# A nanobody at the histidine face of an HPt domain

A histidine on an exposed helix, the phosphate carrier that gives HPt domains their name, marked the binding site. The target was an HPt domain-containing protein from unclassified Desulfobacteraceae, and the binder was a nanobody. All structures and binding changes were predicted by computer rather than measured.

Target sequence: MDHILDKQALMDMIDHNADLLKELIRLYLANLPKLMAQIKEGVLKKDGSMIEQPAHALKGMSYNISAQKIASAALTLEKTGRSNDLTQIQENYAVLEKEAQDLENVLNALLQSAG

Starting nanobody: QVQLVESGGGLVQAGDSLRLSCAASGRPISNVDIGWFRQALGKEREFVAVIAGVDDDTYYTDSVKGRFTISRDNAKNTVYLQMNSLKPEDTAVYYCARGFFIGGAVLISKSLAVYWGQGTQVTVSS

The two are predicted to dock like this:
């Protein structure tokens, strides 16, 4: 079973504190587009070092909210950037972009229903 | 439900080393971000170091880079801050906190720190 967001794990980590959940979601959503833009710039310039650092940050940020699928996609980009072997970069970036869109949709829904 | 207890502070001379411990109880600290913060007299609490829950990546405020090392021992449910080459400017109450750090940004608002320890005093004399 692939999970966009493990809601139960996230709620357990914050002791079901709804205000904290909202703040965490808002912070994630504020930073997600910044990191995606940095990764995209590295992809467009074919510069692995420009991909590695923001992919690493996105991976860590995503684990913090128990979003394993986007974290795994970010890890792939991090490894690709570290090795500078960009032969599959377009496919890898497309997976990351899809996961980011899916997660954004889930987080926005959670923010609206946060209780 | 989670309690964090700092220890290891004390009075030392400039150039000395200290090792602070942050022992957690109630929940495991594996896969959880733990940070150290400090508050000098008359100043706001400031970020010092964080160890990420995944892969144990570490981040430090600039003034301690190269001198302080944060580490985690999951078996002891404890995070450490090894402080070397201490300076009078490091004098502060040191707090550990479990919080949520986003995108490598190490400054978490106080509202995002879920649990704080009680603090341990570090005093560095010249």

Numbering is sequential along each chain. In the starting model, the binder's CDR2 loop met target His56 and Lys59, CDR1 reached Asp15, and CDR3 lay across Met13, Ile14, Leu20, Leu24, Leu27 and Met61.

## 1. V54K

The V54K variant was predicted to engage the target less strongly than the starting design did. Val54 in CDR2 had rested against target Tyr63. With lysine, no reliable pose emerged to explain the loss, and valine stayed.

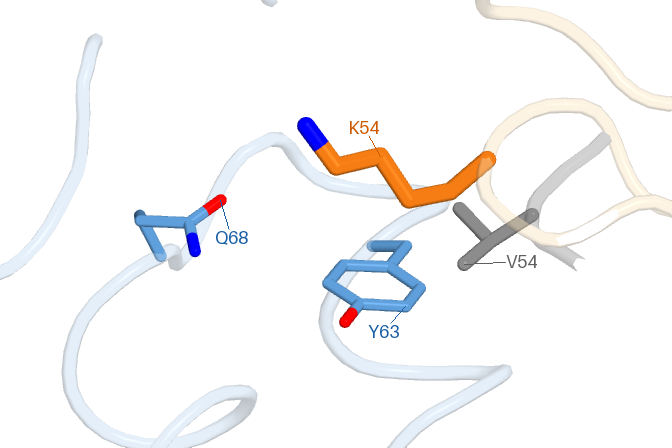
V54K beside target Tyr63 and Gln68, with the old side chain gray, the new one orange and target residues blue. Throughout, dashed lines are the polar contacts of just the one model drawn; some don't hold up in repeat predictions, and the text doesn't count them.

## 2. D33P and D57N

Predicted affinity fell steeply with D33P and D57N together. Binder Asp33 had hydrogen-bonded to target Asn64, while binder Asp57 had touched and hydrogen-bonded to His56. The variant could not be placed with confidence, and neither substitution could be blamed separately. Both were dropped.

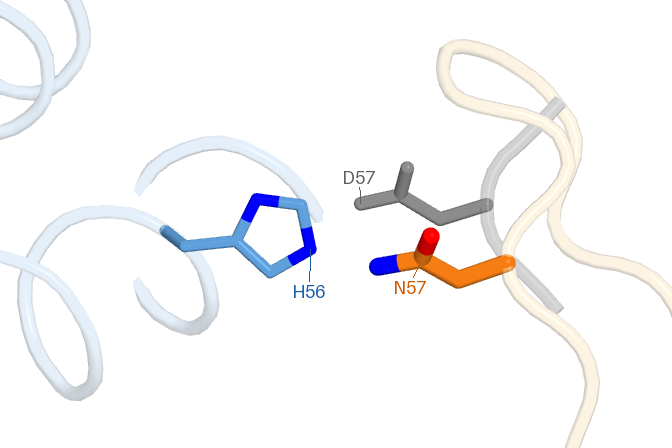
D57N beside target His56.

## 3. G103V

With G103V included, the binder was expected to outbind the starting design. Gly103 in CDR3 had only grazed target Leu35, Ala57 and Met61, whereas valine packed against Leu27. The pose shifted, and binder Ile102 exchanged its Met61 contact for a backbone hydrogen bond to Asn64. Added nonpolar surface probably suited this patch, and G103V was kept.

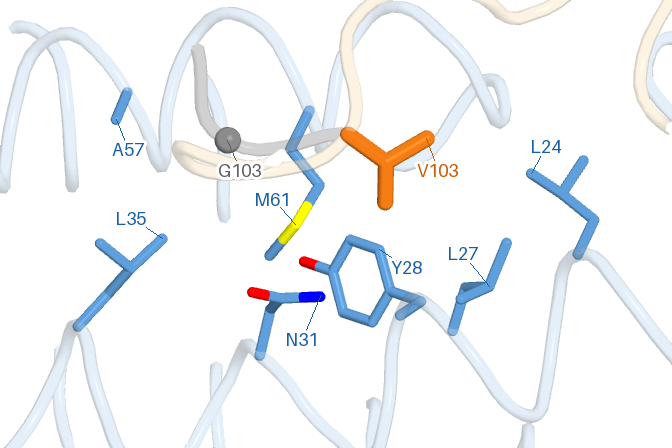
G103V among target Leu27, Leu35, Ala57 and Met61.

## 4. A105G

The computed effect of A105G on binding was favorable, and it was carried forward. Binder Ala105 had brushed target Asn31, and glycine lay just as lightly against Ala57. These contacts did not explain the gain, though greater backbone freedom may have helped the loop settle.

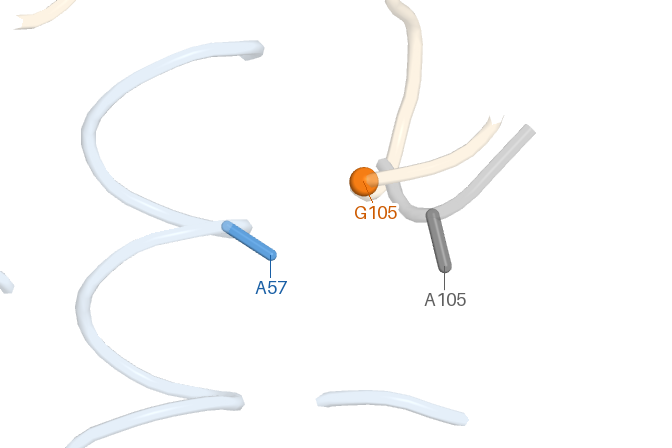
A105G near target Ala57.

## 5. G104D

In the model, the G104D variant engaged the target less strongly than the best design so far and was set aside. Binder Gly104 had skimmed target Asn31, Leu35, Ala57 and Met61. Aspartate formed a salt bridge with Lys34 and pressed on Leu35, while binder Tyr115 lost its hydrogen bond to Asp15. Placing a charge against leucine may have cost more than the bridge returned.

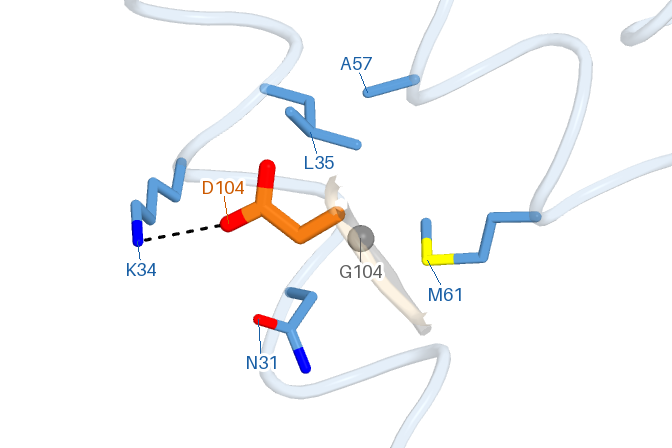
G104D with target Asn31, Lys34, Leu35, Ala57 and Met61.

## 6. V103D

Predicted affinity for the V103D variant dropped sharply, so valine remained. Binder Val103 by then contacted both Leu27 and Met61 of the target. Aspartate kept Leu27 and hydrogen-bonded to Asn31 but gave up Met61, and losses elsewhere included the salt bridge from binder Asp55 to Lys59. The hydrophobic patch probably compensated poorly for stripping water from a carboxylate.

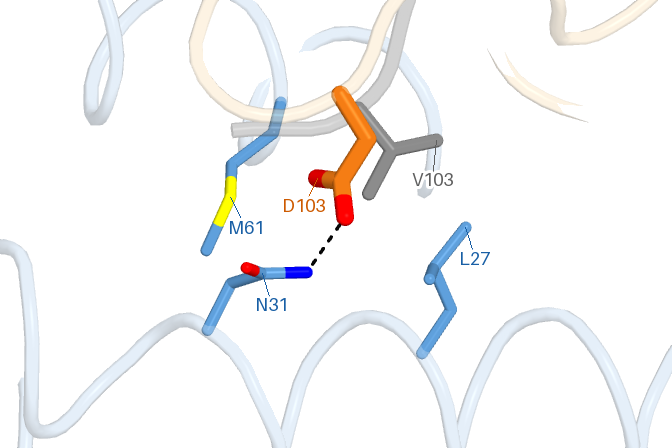
V103D beside target Leu27, Asn31 and Met61.

## 7. V103R

Carrying V103R, the binder was expected to fall far short of the best design so far. Valine's packing against target Leu27 and Met61 gave way to glancing contacts, the pose moved, and binder Asp55 again lost target Lys59. Both charges had now fared badly here, suggesting a need for a compact nonpolar side chain. Valine was retained.

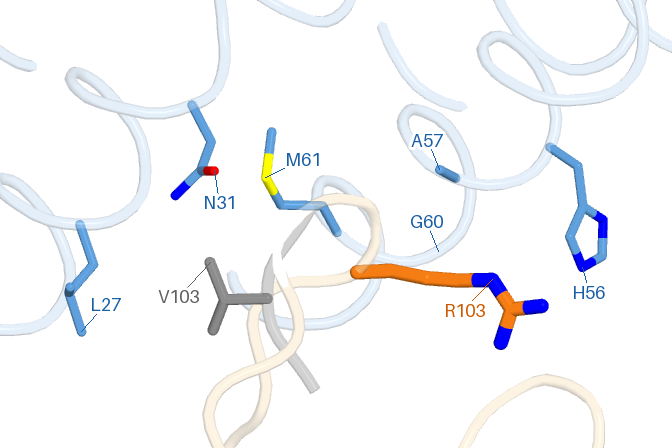
V103R among target Leu27, Ala57, Gly60 and Met61.

## 8. F100D

For F100D, the prediction was strongly unfavorable, and phenylalanine stayed. The ring of Phe100 in CDR3 had nestled against target Met13, Ile14, Leu24 and Asn64. Aspartate yielded no trustworthy pose, but a small charged group presumably could not replace that broad, largely hydrophobic contact.

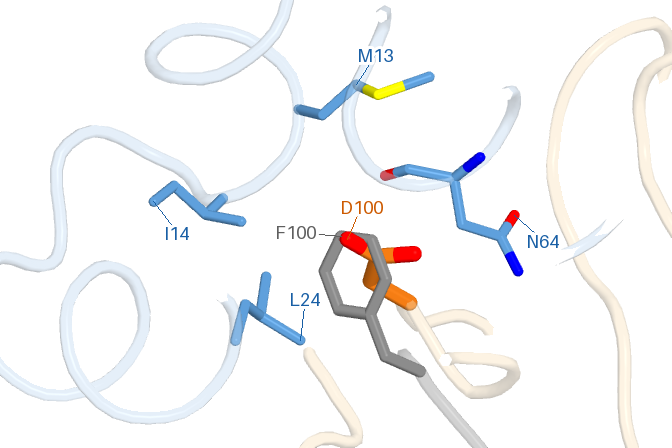
F100D with target Met13, Ile14, Leu24 and Asn64.

## 9. F100W

The F100W variant was modelled as binding more weakly than the best design so far and was discarded. Tryptophan preserved the contacts with target Leu24 and Asn64 but lost Met13 and Ile14. Binder Leu112 gained Leu24, while binder Tyr115 lost its bond to Asp15. Ring size and shape apparently mattered as well as aromatic character.

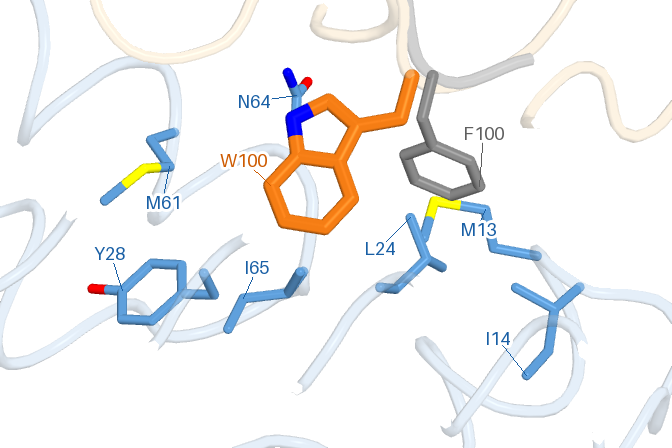
F100W among target Met13, Ile14, Leu24 and Asn64.

## 10. D55R

Predicted affinity went down with D55R. Asp55 in CDR2 had lain against target His56 and paired with Lys59, despite nearby Glu78. Arginine paired with Glu78 and hydrogen-bonded to His56, but brought positive charge close to target Lys59 and Arg82. That repulsion may have outweighed the new bonds, and aspartate was kept.

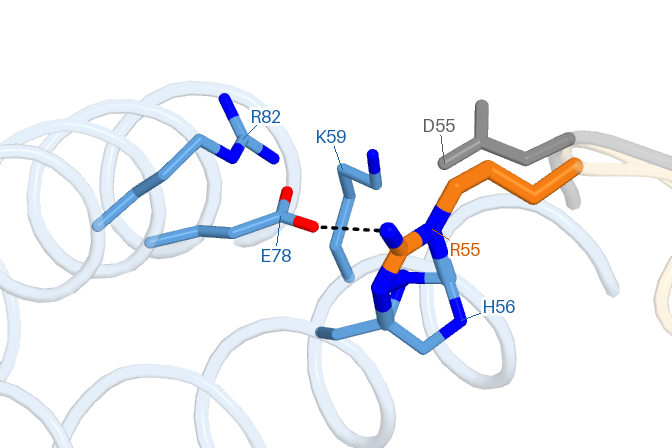
D55R with target His56, Lys59, Glu78 and Arg82.

## 11. V114Q

With V114Q in place, the binder was expected to surpass the best design so far. Val114 in CDR3 had touched target Ile14 and Leu20. Glutamine retained Leu20 and hydrogen-bonded to the Met13 backbone, while binder Phe100 also reached Leu20. These gains plausibly outweighed packing lost at target Asp12, Ile14 and Asp15, and V114Q was adopted.

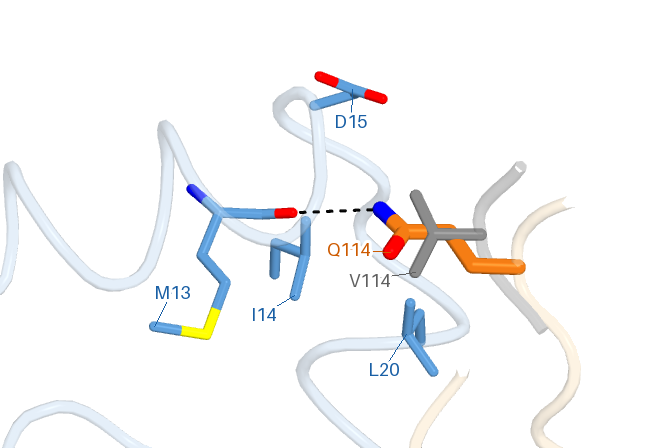
V114Q beside target Met13, Ile14, Asp15 and Leu20.

## 12. V54S

The computed verdict on V54S was unfavorable, so valine stayed. Binder Val54 now sat against target Gly60, as did serine, leaving the contacts with little to explain the loss. Valine's branched hydrocarbon may have covered the surface at that glycine better.

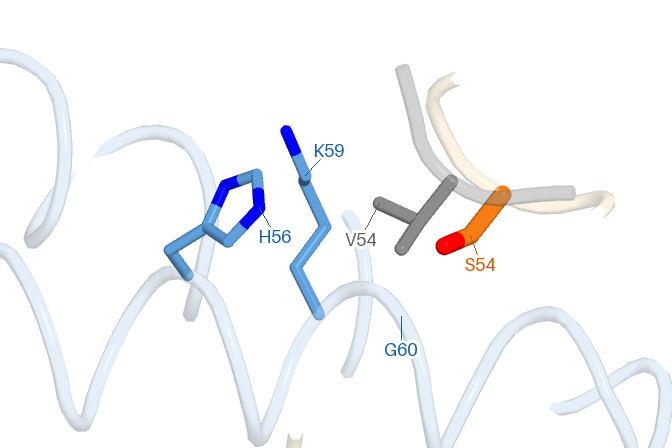
V54S near target His56, Lys59 and Gly60.

## 13. A113I

The A113I variant was predicted to hold the target less firmly than the best design so far and was dropped. Neither residue at this CDR3 position made a lasting target contact. Binder Asn31 and Val54 gained target Tyr63, while binder Val103 lost Met61, so the effect was probably indirect.

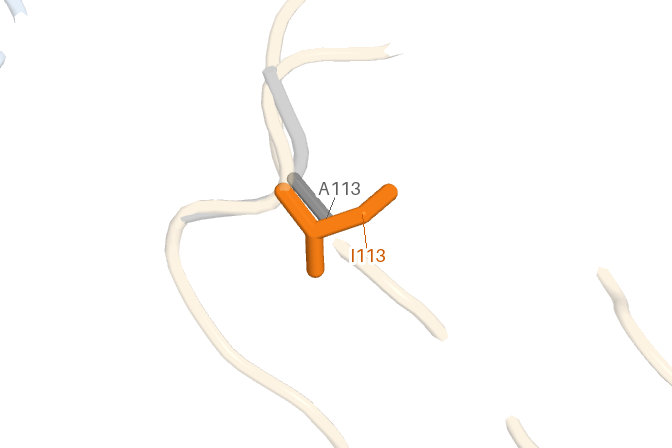
A113I, with no target residue close enough to draw.

## 14. G104D and K110S

Predicted affinity fell greatly with G104D and K110S, and neither was kept. Aspartate replaced glycine's faint contacts with packing against target Asn31 and Leu35 and, again, a salt bridge to Lys34. Binder position 110 had no stable contact before or after. The loss exceeded that of G104D alone, but the background had also changed, so K110S was not necessarily responsible.

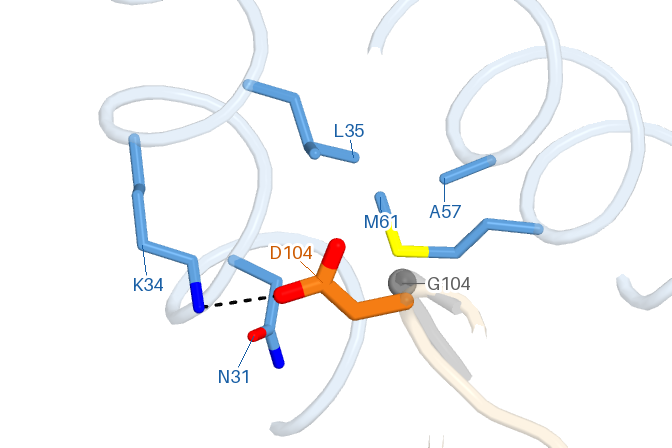
G104D among target Asn31, Lys34, Leu35, Ala57 and Met61.

## 15. V106N and I108T

With V106N and I108T together, the binder was expected to outbind the best design so far, and both were kept. Binder Ile108 had scarcely reached target Leu27, whereas threonine settled against it. Position 106 made no persistent contact in either form. The closer packing may have helped, but neither CDR3 substitution was tested alone.

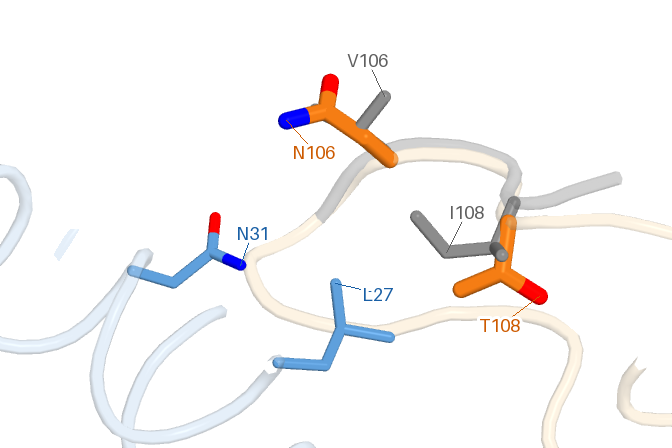
V106N and I108T with target Leu27 and Asn31.

## What the target favored

The best design overall carried G103V, A105G, V106N, I108T and V114Q, all in CDR3. Its interface was modelled with confidence, and its predicted binding far exceeded that of the start.

Final nanobody: QVQLVESGGGLVQAGDSLRLSCAASGRPISNVDIGWFRQALGKEREFVAVIAGVDDDTYYTDSVKGRFTISRDNAKNTVYLQMNSLKPEDTAVYYCARGFFIVGGNLTSKSLAQYWGQGTQVTVSS

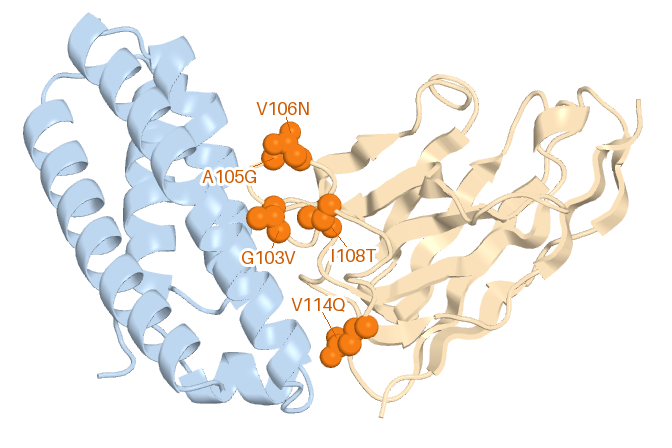
The final complex, with the target pale blue, the binder pale orange and the changed side chains as orange spheres.

The predictions favored a hydrophobic center, with binder Phe100 against target Met13, Ile14, Leu20 and Leu24, and a compact Val103 against Leu27 and Met61. Nearby, they preferred glycines at binder positions 104 and 105, and Asn106 together with Thr108. In CDR2, they favored nonpolar Val54 over target Gly60.

Polar contacts surrounded this center. Binder Asp55 paired with target Lys59, binder Asp57 bonded to His56, and the backbone of binder Ile102 met Asn64. Binder Arg27 and Tyr115 held target Asp15, while binder Gln114 bonded to the Met13 backbone.

On the binder, the predictions disfavored either charge at 103, aspartate or a larger ring at 100, lysine or serine at 54, and isoleucine at 113. They also disfavored arginine at 55 and aspartate at 104, even though each formed a new salt bridge.